# Side-chain changes in a nanobody against a Paenibacillus leucine-rich repeat protein

The nanobody covered a face of neighboring strands and their adjoining loops on a leucine-rich repeat domain-containing protein from Paenibacillus. That surface mixes exposed aromatic rings with small, polar and charged side chains.

Target sequence, possibly one domain of the protein: MKFKIKLLSLAFLGITAISISTAHAETTKLVEDPNLEVAIRDVLQKYSGDITVEDLEKLDTLYQTRKDIKVSSLKGLEYATNLYSLYFANNNISDVSPIANLPKLTKLALGSNKIKDISSLGALPSLTDLSVNHNDIEDVSVLSRSPKLQLLSINHNKIKDISKLGNLKDITFLNIEENQISDISSISSYKSLDRLMANDN

Starting nanobody: QVQLVESGGGLVQAGGSLRLSCTASGRSLRDFALAWFRQAPGKEREFLATVYWVNGVAYYMDSVKGRFTISRDKGKNTVYLQMDSLKPEDTAVYYCTAENLLLTEEEYWGQGTQVTVSS

Predicted structure:
Amino acid sequence: MKFKIKLLSLAFLGITAISISTAHAETTKLVEDPNLEVAIRDVLQKYSGDITVEDLEKLDTLYQTRKDIKVSSLKGLEYATNLYSLYFANNNISDVSPIANLPKLTKLALGSNKIKDISSLGALPSLTDLSVNHNDIEDVSVLSRSPKLQLLSINHNKIKDISKLGNLKDITFLNIEENQISDISSISSYKSLDRLMANDN
Amino acid sequence: QVQLVESGGGLVQAGGSLRLSCTASGRSLRDFALAWFRQAPGKEREFLATVYWVNGVAYYMDSVKGRFTISRDKGKNTVYLQMDSLKPEDTAVYYCTAENLLLTEEEYWGQGTQVTVSS
């Protein structure tokens, strides 16, 4: 039986962490995708030991700038209850359900991923800025349930019908370029709209 | 639209230091990451370091980690690259960039500043 090492914080002593072997009961890995783990460790500056729920609760903004890795799974982010911004464009994400219930998530960028289904995003009560451009999305009707949307980028998808967006009364920026939309008449009701990008439909 | 103006390049002896500055104007950088790239003659552009504007958290490529420091001053809308222990291999045009992390199709580049490190 191999013992797992639980790192203790040594920041109080100013010493490089020393691995101590202890007998430990089973530990379940919260973040299974090693590339998601890299992104979390980069933001937290934590390069040893297990990622804990307490670590995930520290995340305010999560982004990934390494060009040599791609994140495929968001599993584990359901514990990131203080996450305000998630900037994960240019990855391999298809399942957004792990972030579906994040109460503070306000800015979400998932452009250039493998997303077809965004129905879980409609349960994000704080969401104001959403970018899901360059995906394979057809149905955006769930976004009618996001009452605080101010910025929406859905360009380069497979959308045919935006009337299902409903009344986005606070929306100021809308990008619907490079879809298959033939009727944009519903946009005339968006009284706050400042910028509209609608070419190539 | 974001405009980026670099300054602080020049000629320096090996082992010396330079501080590059890049001042941004035009709009809020609230959702932006700022970065430094360089391009030596006959080589492709090389990413060096980035900083997230809001919280100042930085990331460095191994080639410059420990010698270069990226930082930002929100009050001056400026990002810096402090370059220490310079080598002739660091000779390049250095570019400041700004990428909108929310709308990644929005990427802005400065015109570059020359750094020349003599032996």

All structures and binding outcomes here are computational predictions, not experimental observations. Residues are numbered sequentially along each chain, without an antibody numbering scheme. Each mutant was made from and compared with the template, meaning the best design up to that point.

## T50F/L101M

Binder T50 in CDR2 rested on target T65, and L101 in CDR3 on target Y87. The calculation rated the mutant about level with the template, which was kept. In a shifted pose, both new side chains held those contacts and also reached target Y63. The extra bulk apparently fitted but brought no net benefit.

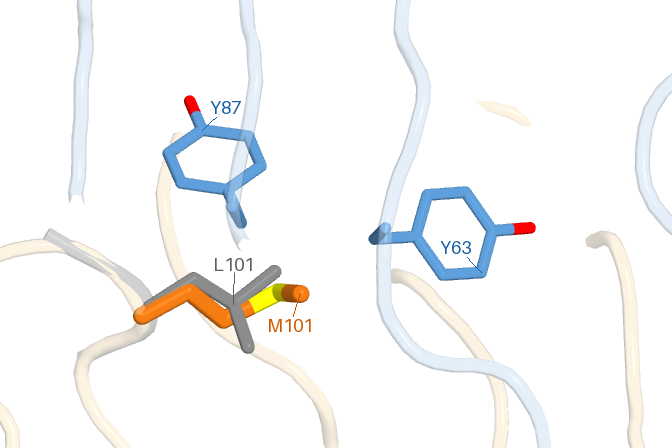
L101M beside target Y63 and Y87, with the old side chain gray, the new one orange and target residues blue. Only one of the repeated predictions is pictured each time, with dashes for its possible hydrogen bonds; the description keeps to bonds found in a majority of the models.

## R30L/Y52K/E105N

Binder R30 in CDR1 lay near the like-charged target K107, Y52 in CDR2 packed against target T61 and Y63, and E105 in CDR3 hydrogen-bonded to target H134 and N155. The calculation disfavored this combination. The pose moved, and K52 contacted target Y63 and Y87, while N105 only grazed H134. Losing the glutamate's hydrogen bonds and the tyrosine ring may have outweighed any relief of charge repulsion.

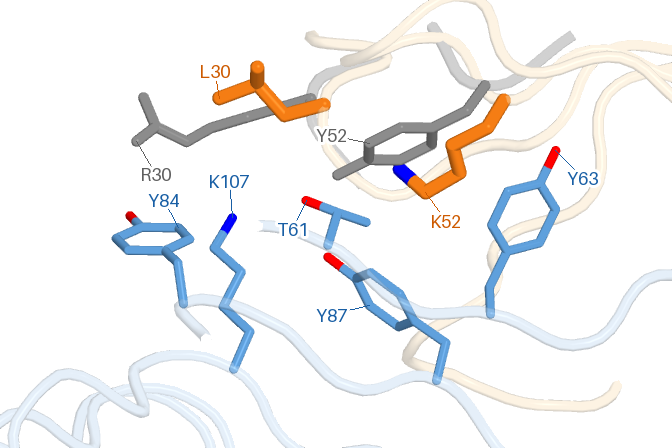
Y52K and R30L with target T61, Y63, Y87 and K107.

## Y52D/L102E

Besides Y52, this mutant replaced CDR3 L102, which packed on target Y87, D129 and L151 and made a backbone hydrogen bond to target S131. It was disfavored. E102 formed a salt bridge with target K107 but sat close to the acidic D129, which may have offset the gain. D52 lost target T61, and binder D31 lost its hydrogen bond to Y87 as the pose shifted.

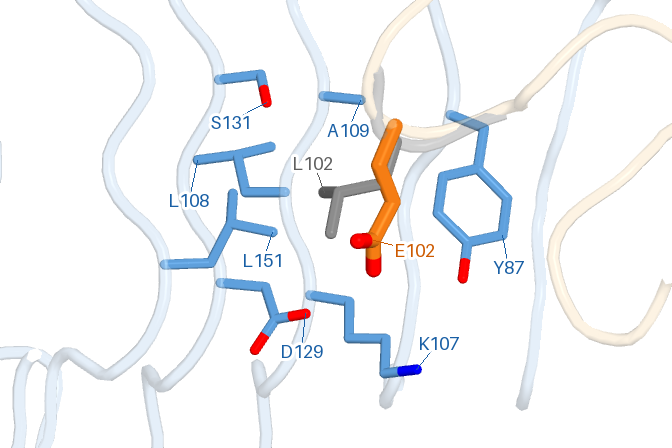
L102E among target Y87, K107, D129 and S131.

## V57T/L102P

Binder V57 in CDR2 barely reached target Y63, while L102 lay across target Y87, D129 and L151. The template was favored over this pair. T57 gained a hydrogen bond to Y63, and P102 kept Y87 and the backbone bond to target S131 but lost D129 and L151. Proline's restricted backbone may have contributed to the accompanying shift in pose.

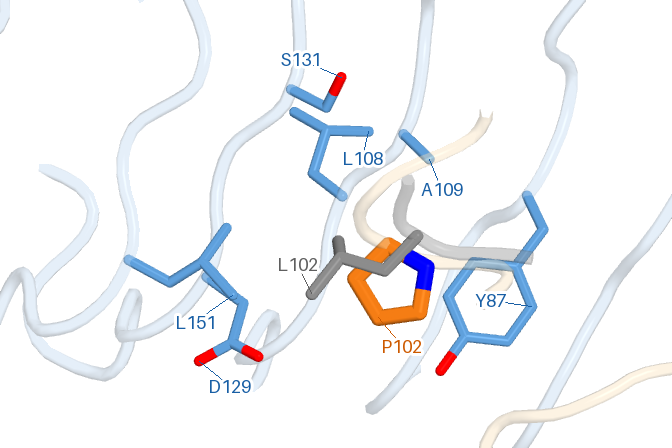
L102P with target Y87, D129, S131 and L151.

## D31E/L103Y/T104I

Binder D31 had a salt bridge to target K107 and a hydrogen bond to target Y87. In CDR3, L103 packed on target L151 and F173, and T104 skimmed target A89 and N90. The calculation favored the mutant, and all three changes entered the template.

E31 retained the salt bridge, though not the bond to Y87. Y103 packed on target S153 and hydrogen-bonded to N175, while I104 covered target A89 and G111, small residues that leave room for a larger hydrophobic group. The pose also shifted, giving binder Y59 a hydrogen bond to target D68. The better fit of CDR3 plausibly helped, but no change was tested alone.

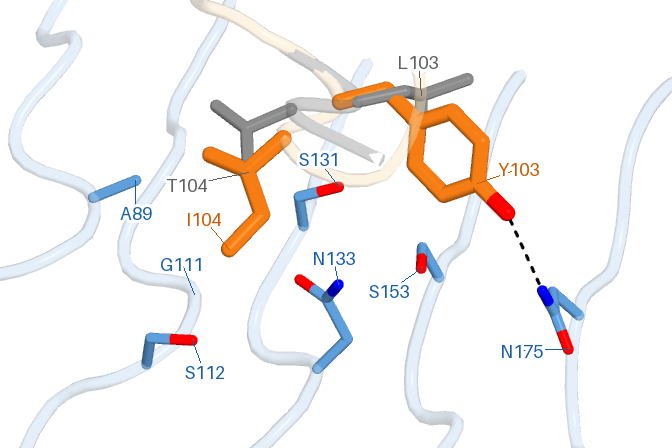
L103Y and T104I with target A89, G111, S153 and N175.

## V57I/L102N

Binder V57 now only brushed target D42, Q45 and Y63, and L102 packed on target Y87 and D129. This mutant was favored and became the template. The longer I57 reached target Q45. N102 kept Y87 and the backbone bond to target S131 and added a hydrogen bond to D129, as a neutral amide can do without repelling a carboxylate. Either change, or both, could account for the predicted gain.

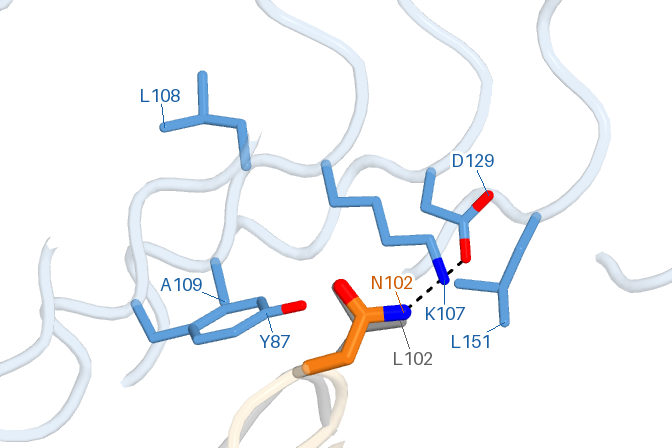
L102N with target Y87, K107 and D129.

## N55R/L101W

Binder N55 in CDR2 hydrogen-bonded to target Y63, and L101 nestled among target Y63, T65 and Y87. The calculation strongly disfavored the pair. No reliable binding pose emerged, so the new contacts could not be read. Crowding near Y63 by the larger side chains was one possible cause.

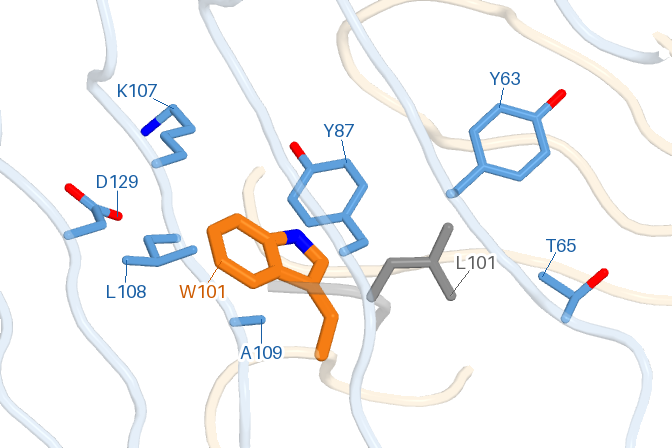
L101W with target Y63, T65 and Y87.

## Y59H/L101Y/N102E

Binder Y59 in CDR2 packed on target R66 and D68 and hydrogen-bonded to the latter. L101 touched target Y63, T65 and Y87, and N102 bonded to target D129 and S131. The mutant was heavily disfavored. H59 held R66 but lost D68, Y101 kept only Y87, and E102 hardly touched the target. The displaced binder also lost the salt bridge from E31 to target K107. A bulky ring at 101 and an acid near D129 may both have unseated CDR3.

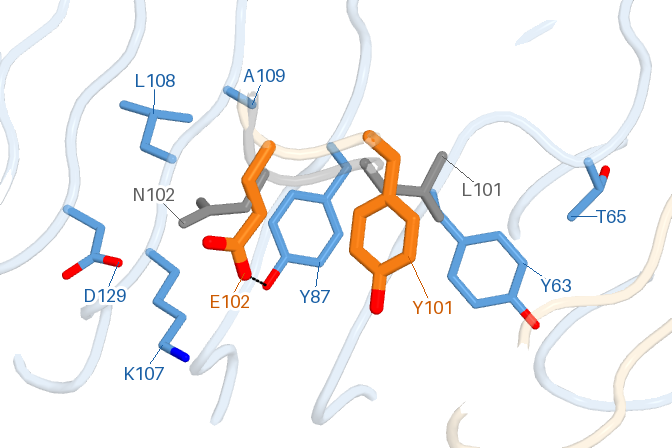
N102E and L101Y with target Y63, T65, Y87 and D129.

## Y52F/N102S/I104V

In the template, Y52 lay against target Y63, N102 bonded to target D129 and S131, and I104 covered target A89 and G111. These conservative changes were strongly disfavored by the calculation. F52 still packed on Y63 and also reached target T61, but S102 lost the hydrogen bonds and V104 lost G111. Trimming CDR3 may have loosened its fit, although the missing hydroxyl at 52 could also have mattered.

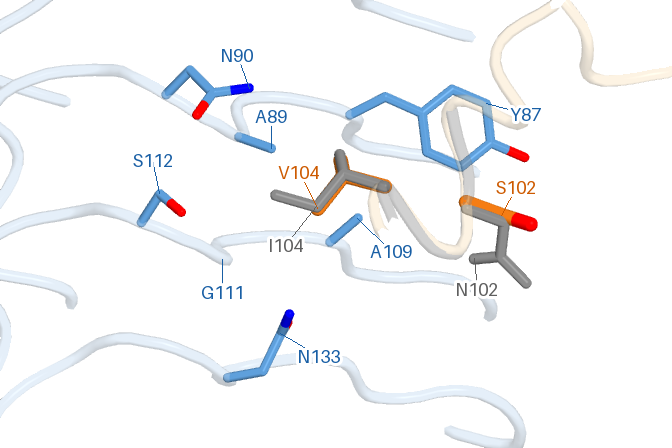
N102S and I104V with target Y87, A89 and G111.

## Y52L/Y103F/I104T

Binder Y52 packed on target Y63, Y103 lay on target S153 and F173 with a hydrogen bond to N175, and I104 sat over target A89 and G111. The calculation favored the template by a wide margin. L52 kept Y63, while F103 packed on target L151 and F173 but could not bond to N175. T104 traded G111 for a hydrogen bond to target N133. Binder N55, I57 and L101 also lost contacts, suggesting a cost spread across both loops.

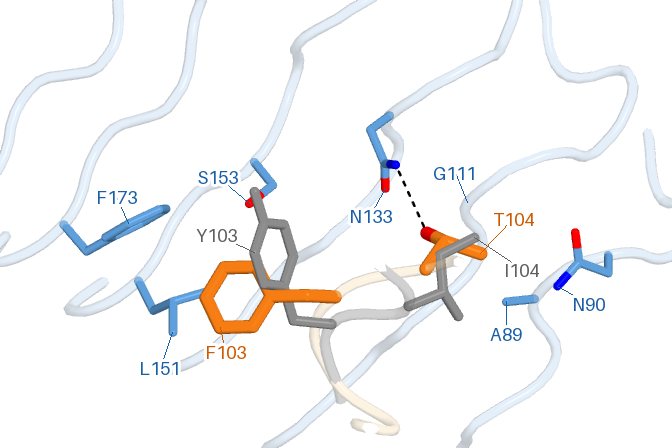
Y103F and I104T with target A89, N133, L151 and F173.

## Y52I/E99Q/N102V

Binder E99 in CDR3 formed a salt bridge with target K67, Y52 touched target Y63, and N102 bonded to target D129. This set was sharply disfavored. I52 packed on target Y63 and T65, but Q99 scarcely reached K67 and V102 lost D129. Removing the charge pair was a plausible cost, though it could not be separated from the other changes.

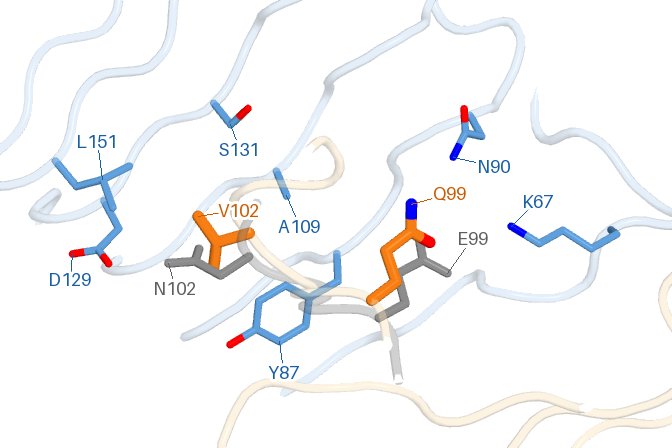
N102V and E99Q with target K67, Y87 and D129.

## N102L/Y103L

Binder N102 and Y103 hydrogen-bonded to target D129 and N175, respectively. Restoring both starting leucines was neither favored nor disfavored, and the template stayed. L102 packed on target Y87, D129 and L151, and L103 on L151 and F173. Hydrophobic packing apparently could stand in for the side-chain hydrogen bonds. This hinted that the earlier gains owed something to E31, I57 or I104.

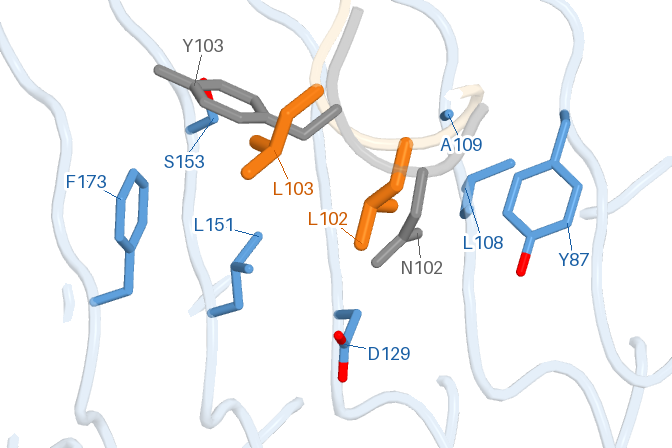
N102L and Y103L with target Y87, D129, L151 and F173.

## Y59S/N102L

Binder Y59 lay on target R66 and D68, and N102 bonded to target D129. The calculation disfavored the mutant. L102 made the same contacts as in the preceding mutant, while S59 left R66 and D68 and bonded to target D42 and the backbone of T65. Binder N55, I57 and L101 lost contacts too. Since L102 had just been tolerated, albeit alongside L103, losing the ring at 59 was the likelier cause.

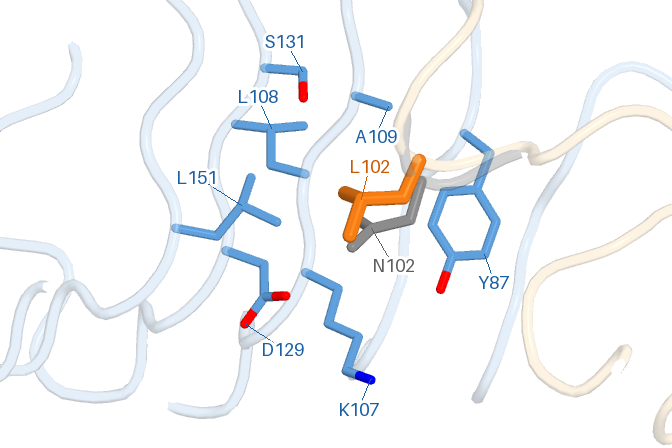
N102L with target Y87, D129, S131 and L151.

## E31Q/N102G

Binder E31 paired with target K107 but lay near the like-charged D129, to which N102 bonded. The calculation was essentially indifferent to the swap, so the template was retained. Q31 hydrogen-bonded to K107, while G102 made only glancing contact. Relief of repulsion may have balanced the losses. The tolerance of glycine suggested that the bond to D129 was dispensable and could not alone explain the serine and valine results.

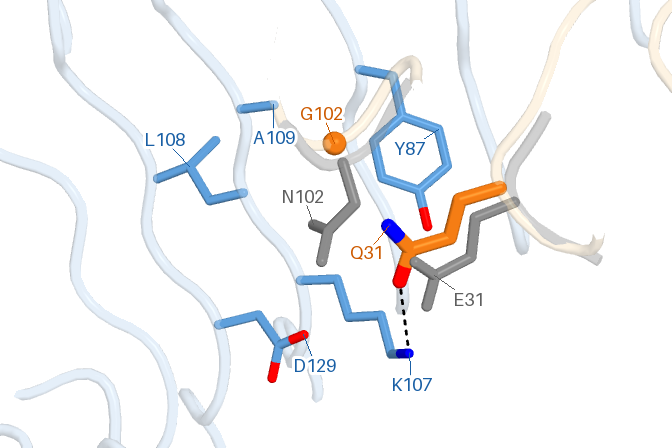
N102G and E31Q with target Y87, K107 and D129.

## I57V/L101Q

Binder I57 packed on target Q45, and L101 on target Y63, T65 and Y87. The pair was strongly disfavored, and no dependable pose was found. Valine at 57 had been compatible with a pose in earlier templates, so suspicion fell mainly on the polar glutamine placed between the target's tyrosines.

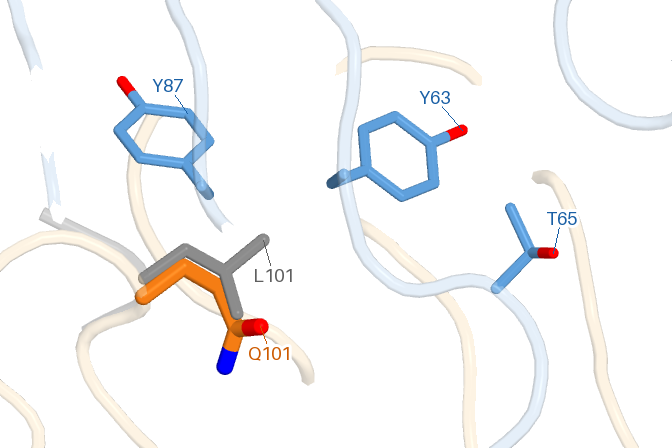
L101Q with target Y63, T65 and Y87.

## Y59W/L101I

Binder Y59 engaged target R66 and D68, while L101 filled the space by target Y63, T65 and Y87. The calculation disfavored this mutant severely and could not place it with confidence. Tryptophan's bulk or isoleucine's branching near the backbone may have spoiled the fit, but no contacts were available to decide.

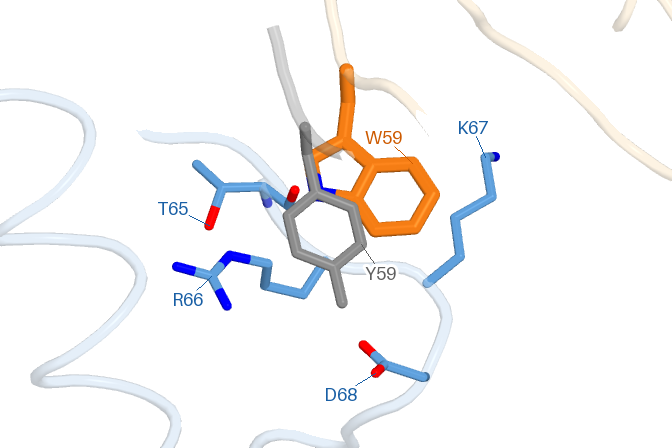
Y59W with target T65, R66, K67 and D68.

## The resulting design

The best design carried D31E/V57I/L102N/L103Y/T104I. The calculation favored it over the start and modelled its interface with confidence.

Final nanobody: QVQLVESGGGLVQAGGSLRLSCTASGRSLREFALAWFRQAPGKEREFLATVYWVNGIAYYMDSVKGRFTISRDKGKNTVYLQMDSLKPEDTAVYYCTAENLNYIEEEYWGQGTQVTVSS

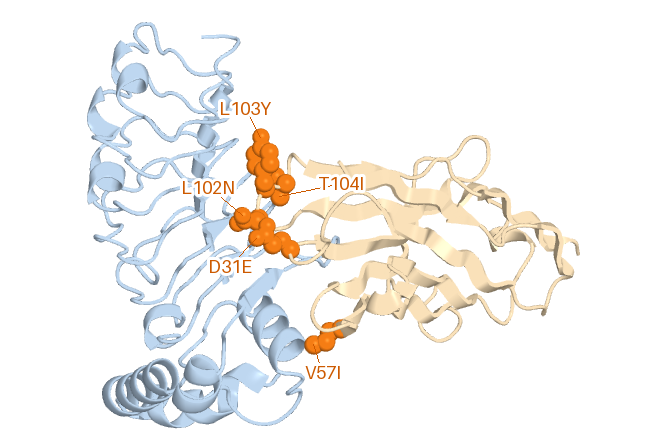
The final complex, with the target pale blue, the binder pale orange and side chains that differ from the start as orange spheres.

## What the predictions favor on this target

The predictions favor leucine at binder position 101, against target Y63, T65 and Y87, with flexible methionine a tolerated alternative. Mutants with an aromatic, polar or β-branched residue there were all strongly disfavored. In CDR2, they favor tyrosines at 52, on target Y63, and at 59, on target R66 and D68, since every mutant replacing either fared worse. Isoleucine appears to suit both 57, reaching target Q45, and 104, covering target A89 and G111.

Binder acids at 99 and 105 are worth keeping for target K67 and for H134 and N155, respectively, as is N55 for target Y63. Positions 31, 102 and 103 look more forgiving: glutamate or glutamine can face target K107, and the N102/Y103 pair can give way to leucines. Glutamate at 102, beside target D129, is best avoided, and mutants with proline, serine or valine there were also disfavored. Because every mutant combined changes, each of these preferences remains an inference.